# Fitting an antibody to a bacterial PIN domain

A surface that mixes oily side chains with charged ones poses a chemical problem: a binder has to cover the nonpolar parts without leaving the neighbouring charges cut off from water and unpaired. The target here, a bacterial PIN domain-containing protein, offers such a surface. Its mostly helical site sets leucines and aromatic rings among glutamates, arginines and lysines.

Target sequence: MKRVFLDANVLFTAAHNPSGKAALLMELAERVYWHLMTSELACEEARRNICIKFPDCLPRIEELCRSIHIVSHVHEMDCPLELPDKDKPIFMAAVQGRASHLLTGDLAHFGPFMNKASETQYIVIQTVSDFFLSFLSE

The starting antibody Fv, with heavy (VH) and light (VL) variable domains: VH: QVQLVQSGAEVKKPGASVKVSCKGSGYSFTGSIIHWVRQAPGQRLEWIGEILVPKNIIRYNQKFKGRVTLTVDISASTAYMELSSLRSEDTAVYYCAREEVLALSRYIWGQGTLVTVSS VL: DVVMTQSPLSLPVTPGEPASISCRSSQSLVEALGTNSLNWYLQKPGQSPQLLIYGATSRVSGVPDRFSGSGSGTDFTLKISRVEAEDVGVYYCMQYKQYPFTFGQGTKVEIK

A model of the two together, with the target as the first chain:
């Protein structure tokens, strides 16, 4: 069973684009094709961005964050990846949650780590699109 | 042109098995959820199960208590439903239907296969 | 299992008049993003079912705009604004929130 951790930008996209692949990811999770998780930090960031850019979608992001498993905050952990300080907690939450996948659209910071599971604690870091392509090709 | 073509009508005796095929064309067979649904005469539609291609993730209606088996042959773009230990109550039209994983709005149904169970 | 209940079970209509079909579920069908896991199908005489509406409200491409779906939670409605002769058949609601997926009894729409 795939255990999929969602970065804030994936939550943000799902909440404001109900016909997109991020929303589809959520619908298939409801049918138990995979298990979703995220962190309170990711939810807060997505909530903040929805409030600024798509305030009419606030009920959607609130319900989404209520429905996804929230990984417990880890107070002191060393991140083995060279990431900006703001992104380290996201990766470490995925480690804490024993995720098989971390999905993000942040190519600037996670791009060097995409599809390199042996370098990322055996957590496959992918975009939502690449996750679907990989899943359907197995 | 997207279509699902099912195998022909079957007449079976109680206790036998039947295997209905569902061949797809005009679309990518991978990325499909193939559902099986039956309709006994004068009855509502009844969901039997589903199989995700190519992952072979299978869900069964427990009502059939292990009598149903869903399989796929990816190279032939064909899904199969086998129902064993047939009873007269299993007389129905059996449908396959395709749900496209990447576009959840697309449901295409096969033409149906009549299975008659009589002594 | 989620029980789906349709009313009416028989609906004779005059062409050009509206029609309304009710579907009630024994449990809420609301998903995390506020959509509802409910489909509407039409089975015309001698044919296999065809999907008309998915997600309770979304019309499939190619389905005429006289068909509309509404409702949320446990109460859903399919409306036909002006019934045409080609609309005759049996209409089914189906829930896909919870396995096993279940159908309503059907509503037979026929011209009187």
């Amino acid at each position: 069973m795939k255990r999929v951790f969602l970065d804030a930008n994936v939550l943000f996209t799902a909440a404001h684009n109900p016909s997109g692949k991020a929303a589809l990811l959520m619908e298939l999770a409801e049918r138990v094709y995979w298990h979703l998780m995220t962190s309170e930090l990711a939810c807060e960031e997505a909530r903040r961005n929805i409030c600024i850019k798509f305030p009419d979608c606030l009920p959607r992001i609130e319900e989404l964050c209520r429905s996804i498993h929230i990984v417990s905050h880890v107070h002191e952990m060393d991140c083995p990846l060279e990431l900006p300080d703001k992104d380290k907690p996201i990766f470490m939450a995925a480690v804490q949650g024993r995720a098989s996948h971390l999905l993000t659209g942040d190519l600037a910071h996670f791009g060097p780590f995409m599809n390199k599971a042996s370098e990322t604690q055996y957590i496959v870091i992918q975009t939502v699109s690449d996750f679907f392509l990989s899943f359907l090709s197995e | 042109q997207v279509q699902l073509v099912q195998s022909g009508a079957e007449v079976k005796k109680p206790g036998a098995s039947v295997k209905v095929s569902c061949k797809g064309s005009g679309y990518s067979f991978t990325g499909s959820i193939i559902h099986w649904v039956r309709q006994a005469p004068g009855q509502r539609l009844e969901w039997i199960g589903e199989i995700l291609v190519p992952k072979n993730i299978i869900r069964y209606n427990q009502k059939f208590k292990g009598r149903v088996t869903l399989t796929v042959d990816i190279s032939a773009s064909t899904a199969y439903m086998e129902l064993s230990s047939l009873r007269s109550e299993d007389t129905a039209v059996y449908y396959c239907a395709r749900e496209e994983v990447l576009a959840l709005s697309r449901y295409i149904w096969g033409q149906g296969t009549l299975v008659t169970v009589s002594s | 299992d989620v029980v789906m209940t349709q009313s009416p079970l028989s609906l004779p209509v005059t062409p050009g008049e509206p029609a309304s079909i009710s579907c009630r579920s024994s449990q809420s069908l609301v998903e995390a993003l506020g959509t509802n896991s409910l489909n509407w199908y039409l089975q015309k005489p001698g044919q296999s079912p065809q999907l008309l509406i998915y997600g309770a409200t979304s019309r499939v491409s190619g389905v005429p705009d006289r068909f509309s779906g509404s409702g949320s939670g446990t109460d859903f409605t399919l409306k036909i604004s002006r019934v045409e002769a080609e609309d005759v058949g049996v209409y089914y609601c189906m829930q896909y929130k919870q396995y096993p997926f279940t159908f309503g009894q059907g509503t037979k729409v026929e011209i009187k």

All structures and outcomes here are computed, and none is measured in an assay. Numbering runs sequentially along each chain, with no antibody numbering scheme. Binder residues carry a VH or VL label.

In the starting model, VH Ile33, VH Leu52 and VH Ile57 gather around target Tyr33, while CDR-H3, the third heavy-chain binding loop, reaches target Leu24, Leu28, Phe132 and Leu136. Salt bridges join VH Glu50 and VH Glu99 to target Arg31, and VL Lys97 to target Glu30. Each candidate is built on the best design so far and compared with it.

## VL F101T

Bearing the VL F101T mutation, the binder is predicted to bind the target far less strongly. VL Phe101, in CDR-L3, only grazes target Arg31, so its direct contact does not explain the loss. The ring may instead support the loop or the junction of VH and VL, which a small, polar threonine would do poorly. The candidate has no reliable modelled pose, and the starting design stays.

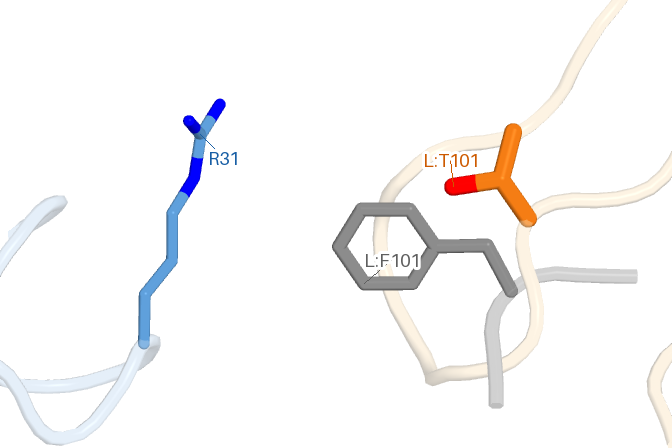
VL F101T beside target Arg31, with the old side chain in gray, the new one in orange and the target in blue. Throughout, dashed lines are the polar contacts of just the one model drawn; the discussion ignores those that don't recur across predictions.

## VL K97E

Against the target, VL K97E makes for a much worse predicted binder. VL Lys97, also in CDR-L3, forms a salt bridge with target Glu30. Reversing its charge presumably turns attraction into repulsion, although the new complex is too uncertain to show this. The lysine is kept.

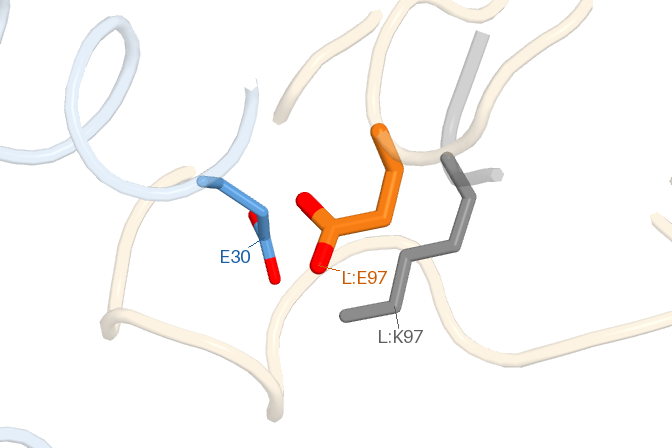
VL K97E beside target Glu30.

## VH I33Y, VH E50M and VL E31D

Should VH I33Y, VH E50M and VL E31D be made together, recognition of the target is expected to deteriorate sharply. VH Ile33 in CDR-H1 rests against target Tyr33, while VH Glu50 in CDR-H2 hydrogen-bonds to that tyrosine and pairs with target Arg31. VL Glu31 in CDR-L1 sits near the like charge of target Glu27.

The new tyrosine may crowd its neighbours, methionine cannot replace a carboxylate's polar bonds, and aspartate retains the negative charge. With no trustworthy pose and no mutation tested alone, the blame cannot be assigned. All three are dropped.

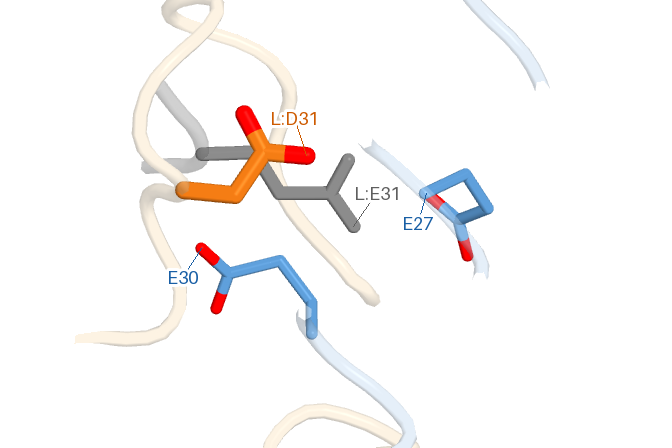
VL E31D with target Glu27 and Glu30.

## VH K55F

If VH K55F is engineered into this binder, the target is predicted to find it a far looser partner. VH Lys55, in CDR-H2, lies against target Phe135 and forms a salt bridge with target Glu138, but also sits near the positive target Lys2. Phenylalanine removes the charge and introduces a broad, rigid ring that may not fit. No dependable pose is available to check this, and the mutation is set aside.

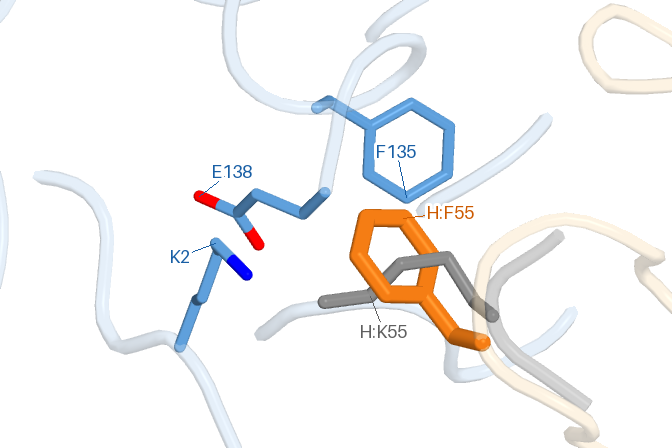
VH K55F with target Lys2, Phe135 and Glu138.

## VH L52D

VH L52D likely makes the binder much looser than the best design so far, according to the prediction. VH Leu52, in CDR-H2, touches the rings of target Tyr33 and Phe135. The candidate cannot be placed with confidence, but stripping water from a charged aspartate between aromatic rings would plausibly be costly. The starting design stands.

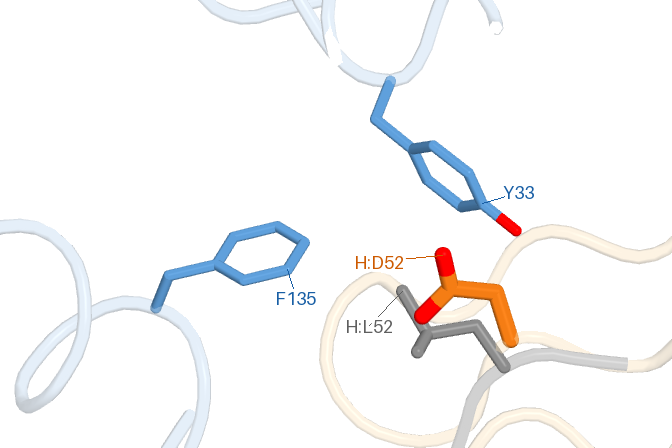
VH L52D, laid onto the earlier design's pose, with target Tyr33 and Phe135.

## VH K55L

Bearing VH K55L, the binder is predicted to bind the target more strongly. The leucine keeps contact with target Phe135 and now lies against target Lys2, where like charges previously met. Neighbouring VH Pro54 also gains contact with target Phe135, while VH Leu52 and VH Ile57 lose theirs. The salt bridge to target Glu138 disappears, as does the one between VH Glu50 and target Arg31.

Relief of repulsion may outweigh these losses. Yet phenylalanine also removes the charge and fares badly, so leucine's smaller, more flexible shape probably matters too. This candidate becomes the best design so far.

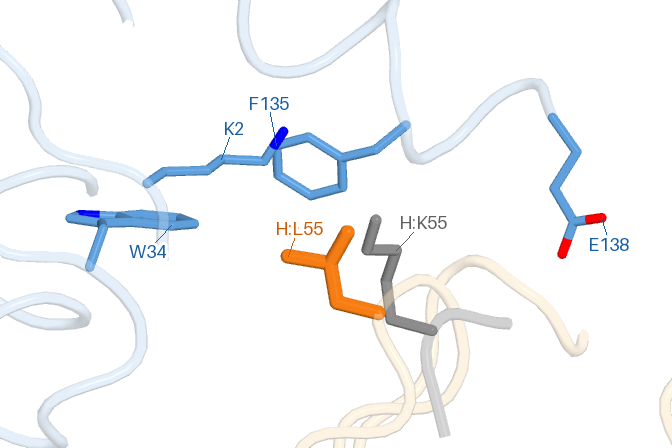
VH K55L with target Lys2, Trp34, Phe135 and Glu138.

## VH L104R

Against the target, VH L104R makes for a far worse binder in the model. VH Leu104, in CDR-H3, nestles against target Leu24, Glu27 and Leu28 on a helix. Arginine could in principle pair with the glutamate, but its long, charged side chain probably suits the flanking leucines poorly. No credible pose emerges, and the leucine stays.

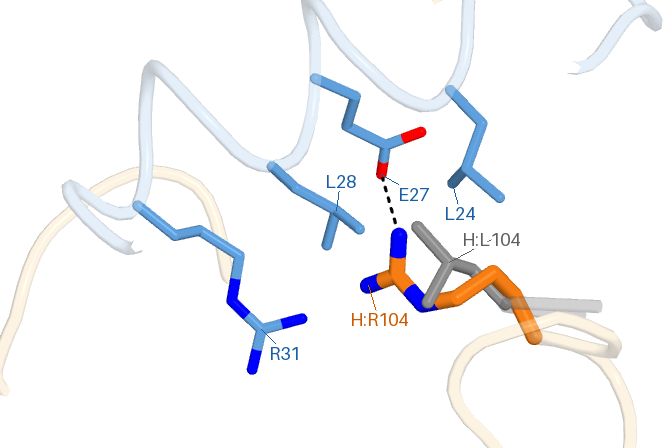
VH L104R with target Leu24, Glu27, Leu28 and Arg31.

## VH L104N

Should VH L104N be made, predicted recognition falls steeply. Asparagine is close to leucine in size and carries no charge, yet it too leaves the complex without a reliable pose. Together with the arginine result, this suggests that target Leu24 and Leu28 need a nonpolar partner. The mutation is discarded.

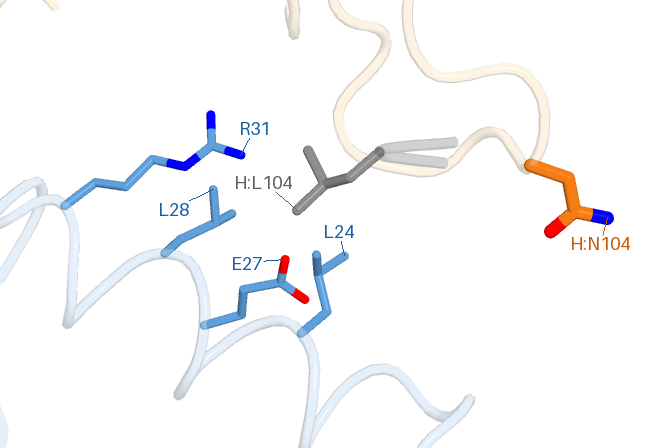
VH L104N, laid onto the earlier design's pose, with target Leu24, Glu27, Leu28 and Arg31.

## VH L55F, VH E99I and VL F101T

If VH L55F, VH E99I and VL F101T are introduced together, the binder is expected to be a much looser partner. They replace the leucine against target Lys2 and Phe135, the CDR-H3 glutamate paired with target Arg31, and the ring that brushes that arginine. The new contacts are too uncertain to read. Since VH Phe55 and VL Thr101 each fare badly alone, the result says little about VH Ile99. None is retained.

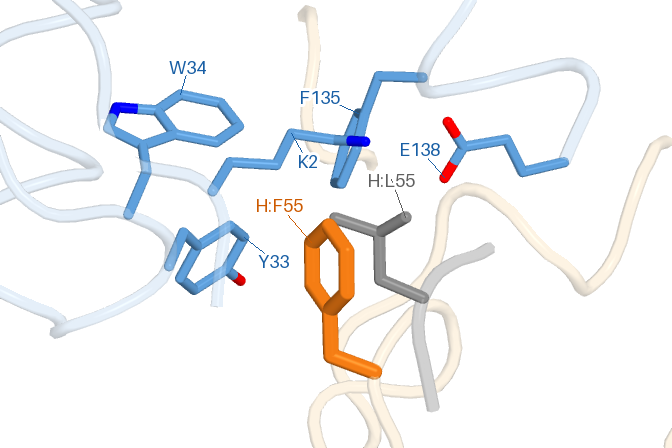
VH L55F with target Lys2, Tyr33, Trp34, Phe135 and Glu138.

## VH E99Q, VH A103N and VL Y99R

Together, VH E99Q, VH A103N and VL Y99R are predicted to make the binder far tighter than the best design so far. In CDR-L3, VL Tyr99 leans on target Arg31, whereas its replacement, VL Arg99, hydrogen-bonds to that residue's backbone. In CDR-H3, VH Gln99 gives up the salt bridge to target Arg31, and VH position 103 makes no consistent contact before or after.

Elsewhere, VH Glu50 settles against target Tyr33, VH Leu55 against target Trp34, and VL Glu31 against target Glu30, while VH Arg59 loses its hydrogen bond to the backbone of target Arg31. Arginine's reach and hydrogen-bond donors suit a backbone carbonyl, and the interface may fit more closely overall, but no single mutation can take the credit. All three are carried forward.

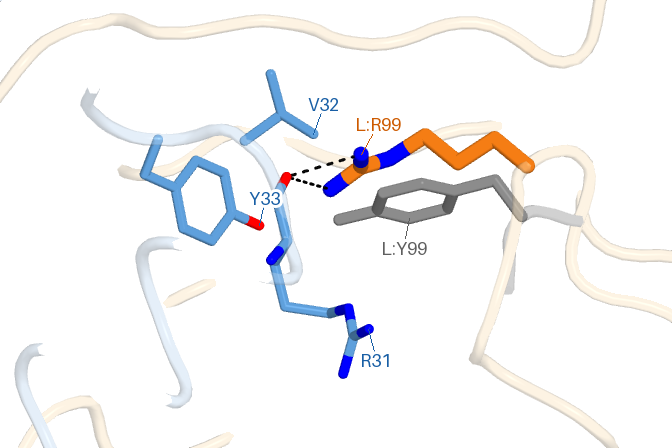
VL Y99R with target Arg31, Val32 and Tyr33.

## VH L52T

Bearing VH L52T, the binder holds the target with about the same predicted strength. Threonine touches target Tyr33 as leucine does. VL Arg99 gains a hydrogen bond to that tyrosine, and VL Leu33 loses contact with target Ala23. A smaller neutral residue seems acceptable here, which points to charge as the likely trouble with aspartate. The leucine is kept.

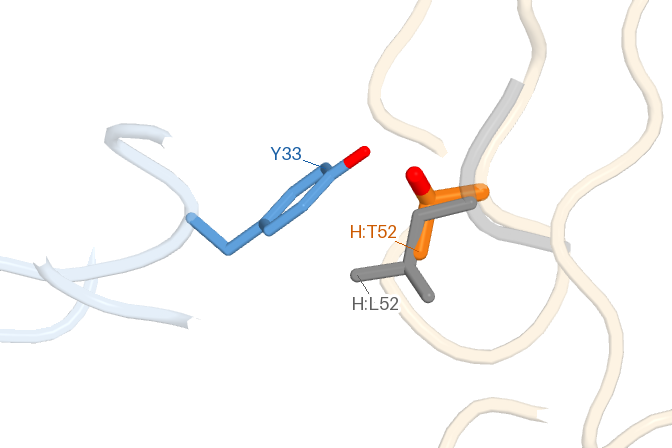
VH L52T beside target Tyr33.

## VL E31T

Against the target, VL E31T makes for a better predicted binder. In the best design so far, VL Glu31 forms a salt bridge with target Arg31 but also presses against the negative target Glu30. The short, neutral threonine only skims that glutamate. Removing the repulsion appears to be worth more than keeping the salt bridge, and the mutation is carried forward.

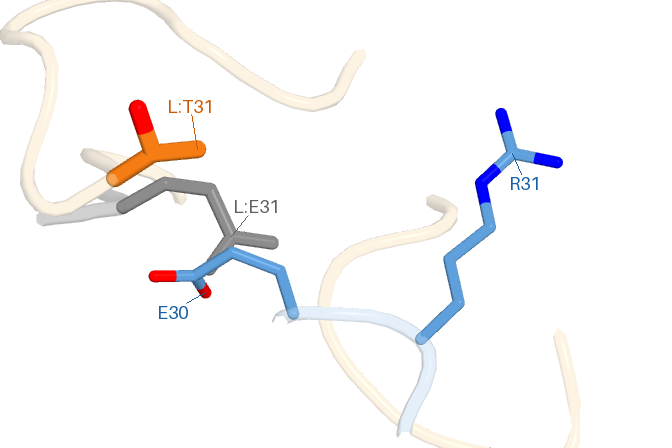
VL E31T with target Glu30 and Arg31.

## VH L55K, VH V101F and VL K97R

Should VH L55K, VH V101F and VL K97R be made, recognition is expected to continue essentially unaltered. In CDR-H3, VH Val101 touches target Leu136, and phenylalanine extends that reach to target Leu28, Tyr33, Trp34 and Phe135. VH Lys55 regains the salt bridge to target Glu138 and hydrogen-bonds to the backbone of target Phe135, but loses leucine's contacts with target Lys2 and Trp34. VL Arg97 preserves the pairing with target Glu30.

A gain from the ring might be offset by the return of lysine, though this candidate cannot separate the effects. The best design so far is unchanged.

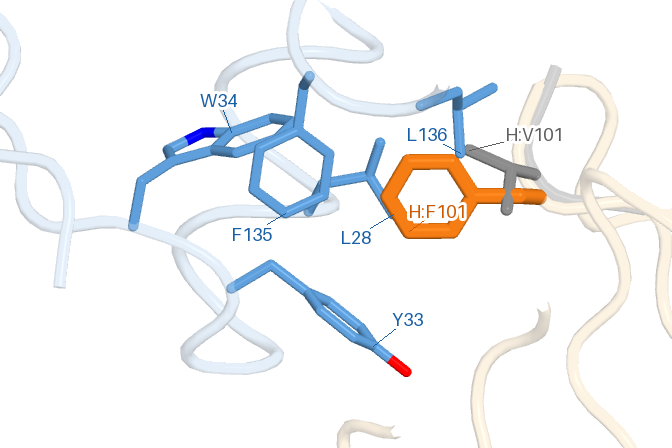
VH V101F with target Leu28, Tyr33, Trp34, Phe135 and Leu136.

## VH G31Y

If VH G31Y is engineered in, the modelled binder becomes a far looser partner. VH Gly31, in CDR-H1, scarcely reaches target Leu136. Tyrosine makes fuller contact, but VH Pro54, VH Val101 and VH Leu102 all lose their hold on that leucine. The bulky ring seems to displace an existing nonpolar cluster, and the glycine stays.

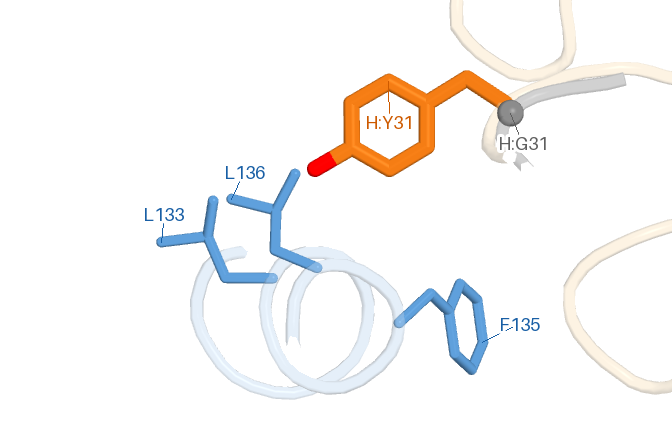
VH G31Y with target Leu133, Phe135 and Leu136.

## VL L33I

VL L33I is predicted to leave the binder neither appreciably tighter nor looser. VL Leu33, in CDR-L1, lies against target Ala23, Met26 and Leu64, and its backbone hydrogen-bonds to target Arg60. Isoleucine keeps only the contacts with target Met26 and Leu64, suggesting that the others contribute little. The mutation is not adopted.

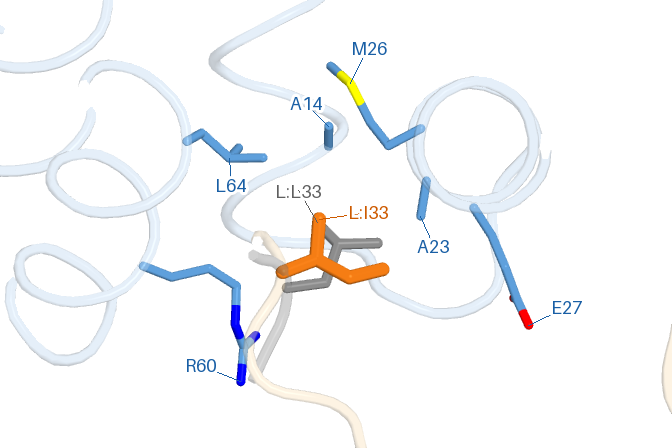
VL L33I with target Ala23, Met26, Arg60 and Leu64 among the surrounding residues.

## VH V101I

Bearing VH V101I, the binder shows roughly unchanged computed binding strength. Valine and isoleucine are both branched and nonpolar, and both rest on target Leu136. The added carbon finds no new partner, which may explain the even result. Valine remains.

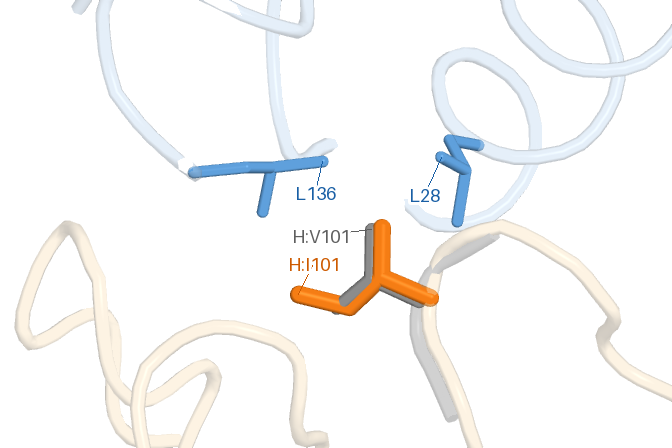
VH V101I with target Leu28 and Leu136.

## VH L102M

Against the target, VH L102M makes for an essentially unchanged binder in the prediction. VH Leu102, in CDR-H3, covers target Phe132 and Leu136, and methionine additionally reaches target Lys21 and Leu24. The wider contact brings no clear benefit, perhaps because a flexible chain costs more to hold still. Leucine is retained.

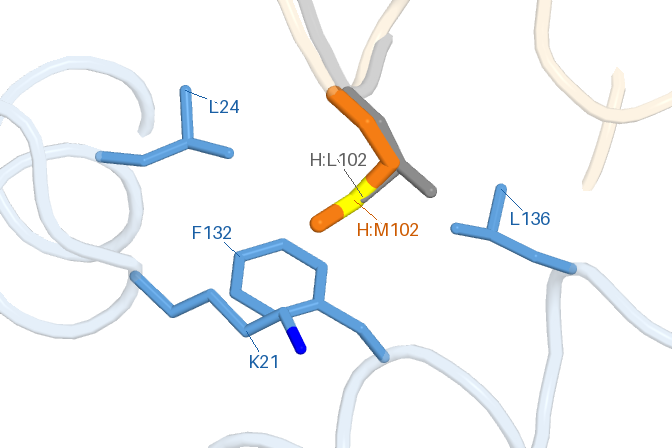
VH L102M with target Lys21, Leu24, Phe132 and Leu136.

## What this target wants from a binder

The overall best design carries VH K55L, VH E99Q, VH A103N, VL E31T and VL Y99R, and is predicted to bind far better than the start. In its confidently modelled interface, VH Gln99 now hydrogen-bonds to target Arg31, and the framework residue VL Tyr54 to target Glu27 and Arg31.

Its sequence: VH: QVQLVQSGAEVKKPGASVKVSCKGSGYSFTGSIIHWVRQAPGQRLEWIGEILVPLNIIRYNQKFKGRVTLTVDISASTAYMELSSLRSEDTAVYYCARQEVLNLSRYIWGQGTLVTVSS VL: DVVMTQSPLSLPVTPGEPASISCRSSQSLVTALGTNSLNWYLQKPGQSPQLLIYGATSRVSGVPDRFSGSGSGTDFTLKISRVEAEDVGVYYCMQYKQRPFTFGQGTKVEIK

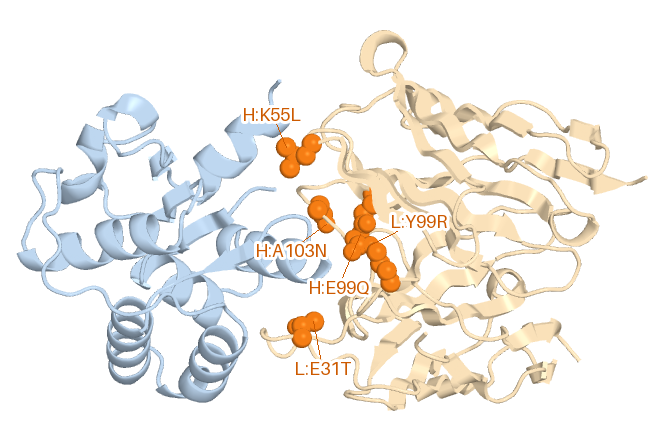
The final complex, with the target in pale blue, the binder in pale orange and the side chains that differ from the start as orange spheres.

The predictions favor moderately sized aliphatic side chains over the nonpolar patches: VH Leu104 on target Leu24 and Leu28, VH Leu55 on target Trp34 and Phe135, and VH Pro54, VH Val101 and VH Leu102 around target Leu136. VH Ile33, VH Leu52 and VH Ile57 surround target Tyr33, with VH Glu50 supplying a hydrogen bond. There is room for threonine at VH 52, isoleucine at VH 101 or VL 33, and methionine at VH 102.

Along the charged stretch, they favor a positive residue at VL 97 facing target Glu30, with neutral threonine nearby at VL 31. Around target Arg31, they favor VL Arg99, VH Gln99 and VH Asn103 as a set, along with the original VL Phe101.

They disfavor polar or charged residues at VH 104, acids at VH 52 or VL 97, and aromatic bulk at VH 31 or VH 55. At this site, extra contacts do not guarantee stronger predicted binding, and a salt bridge can be worth giving up when the same side chain also faces a like charge.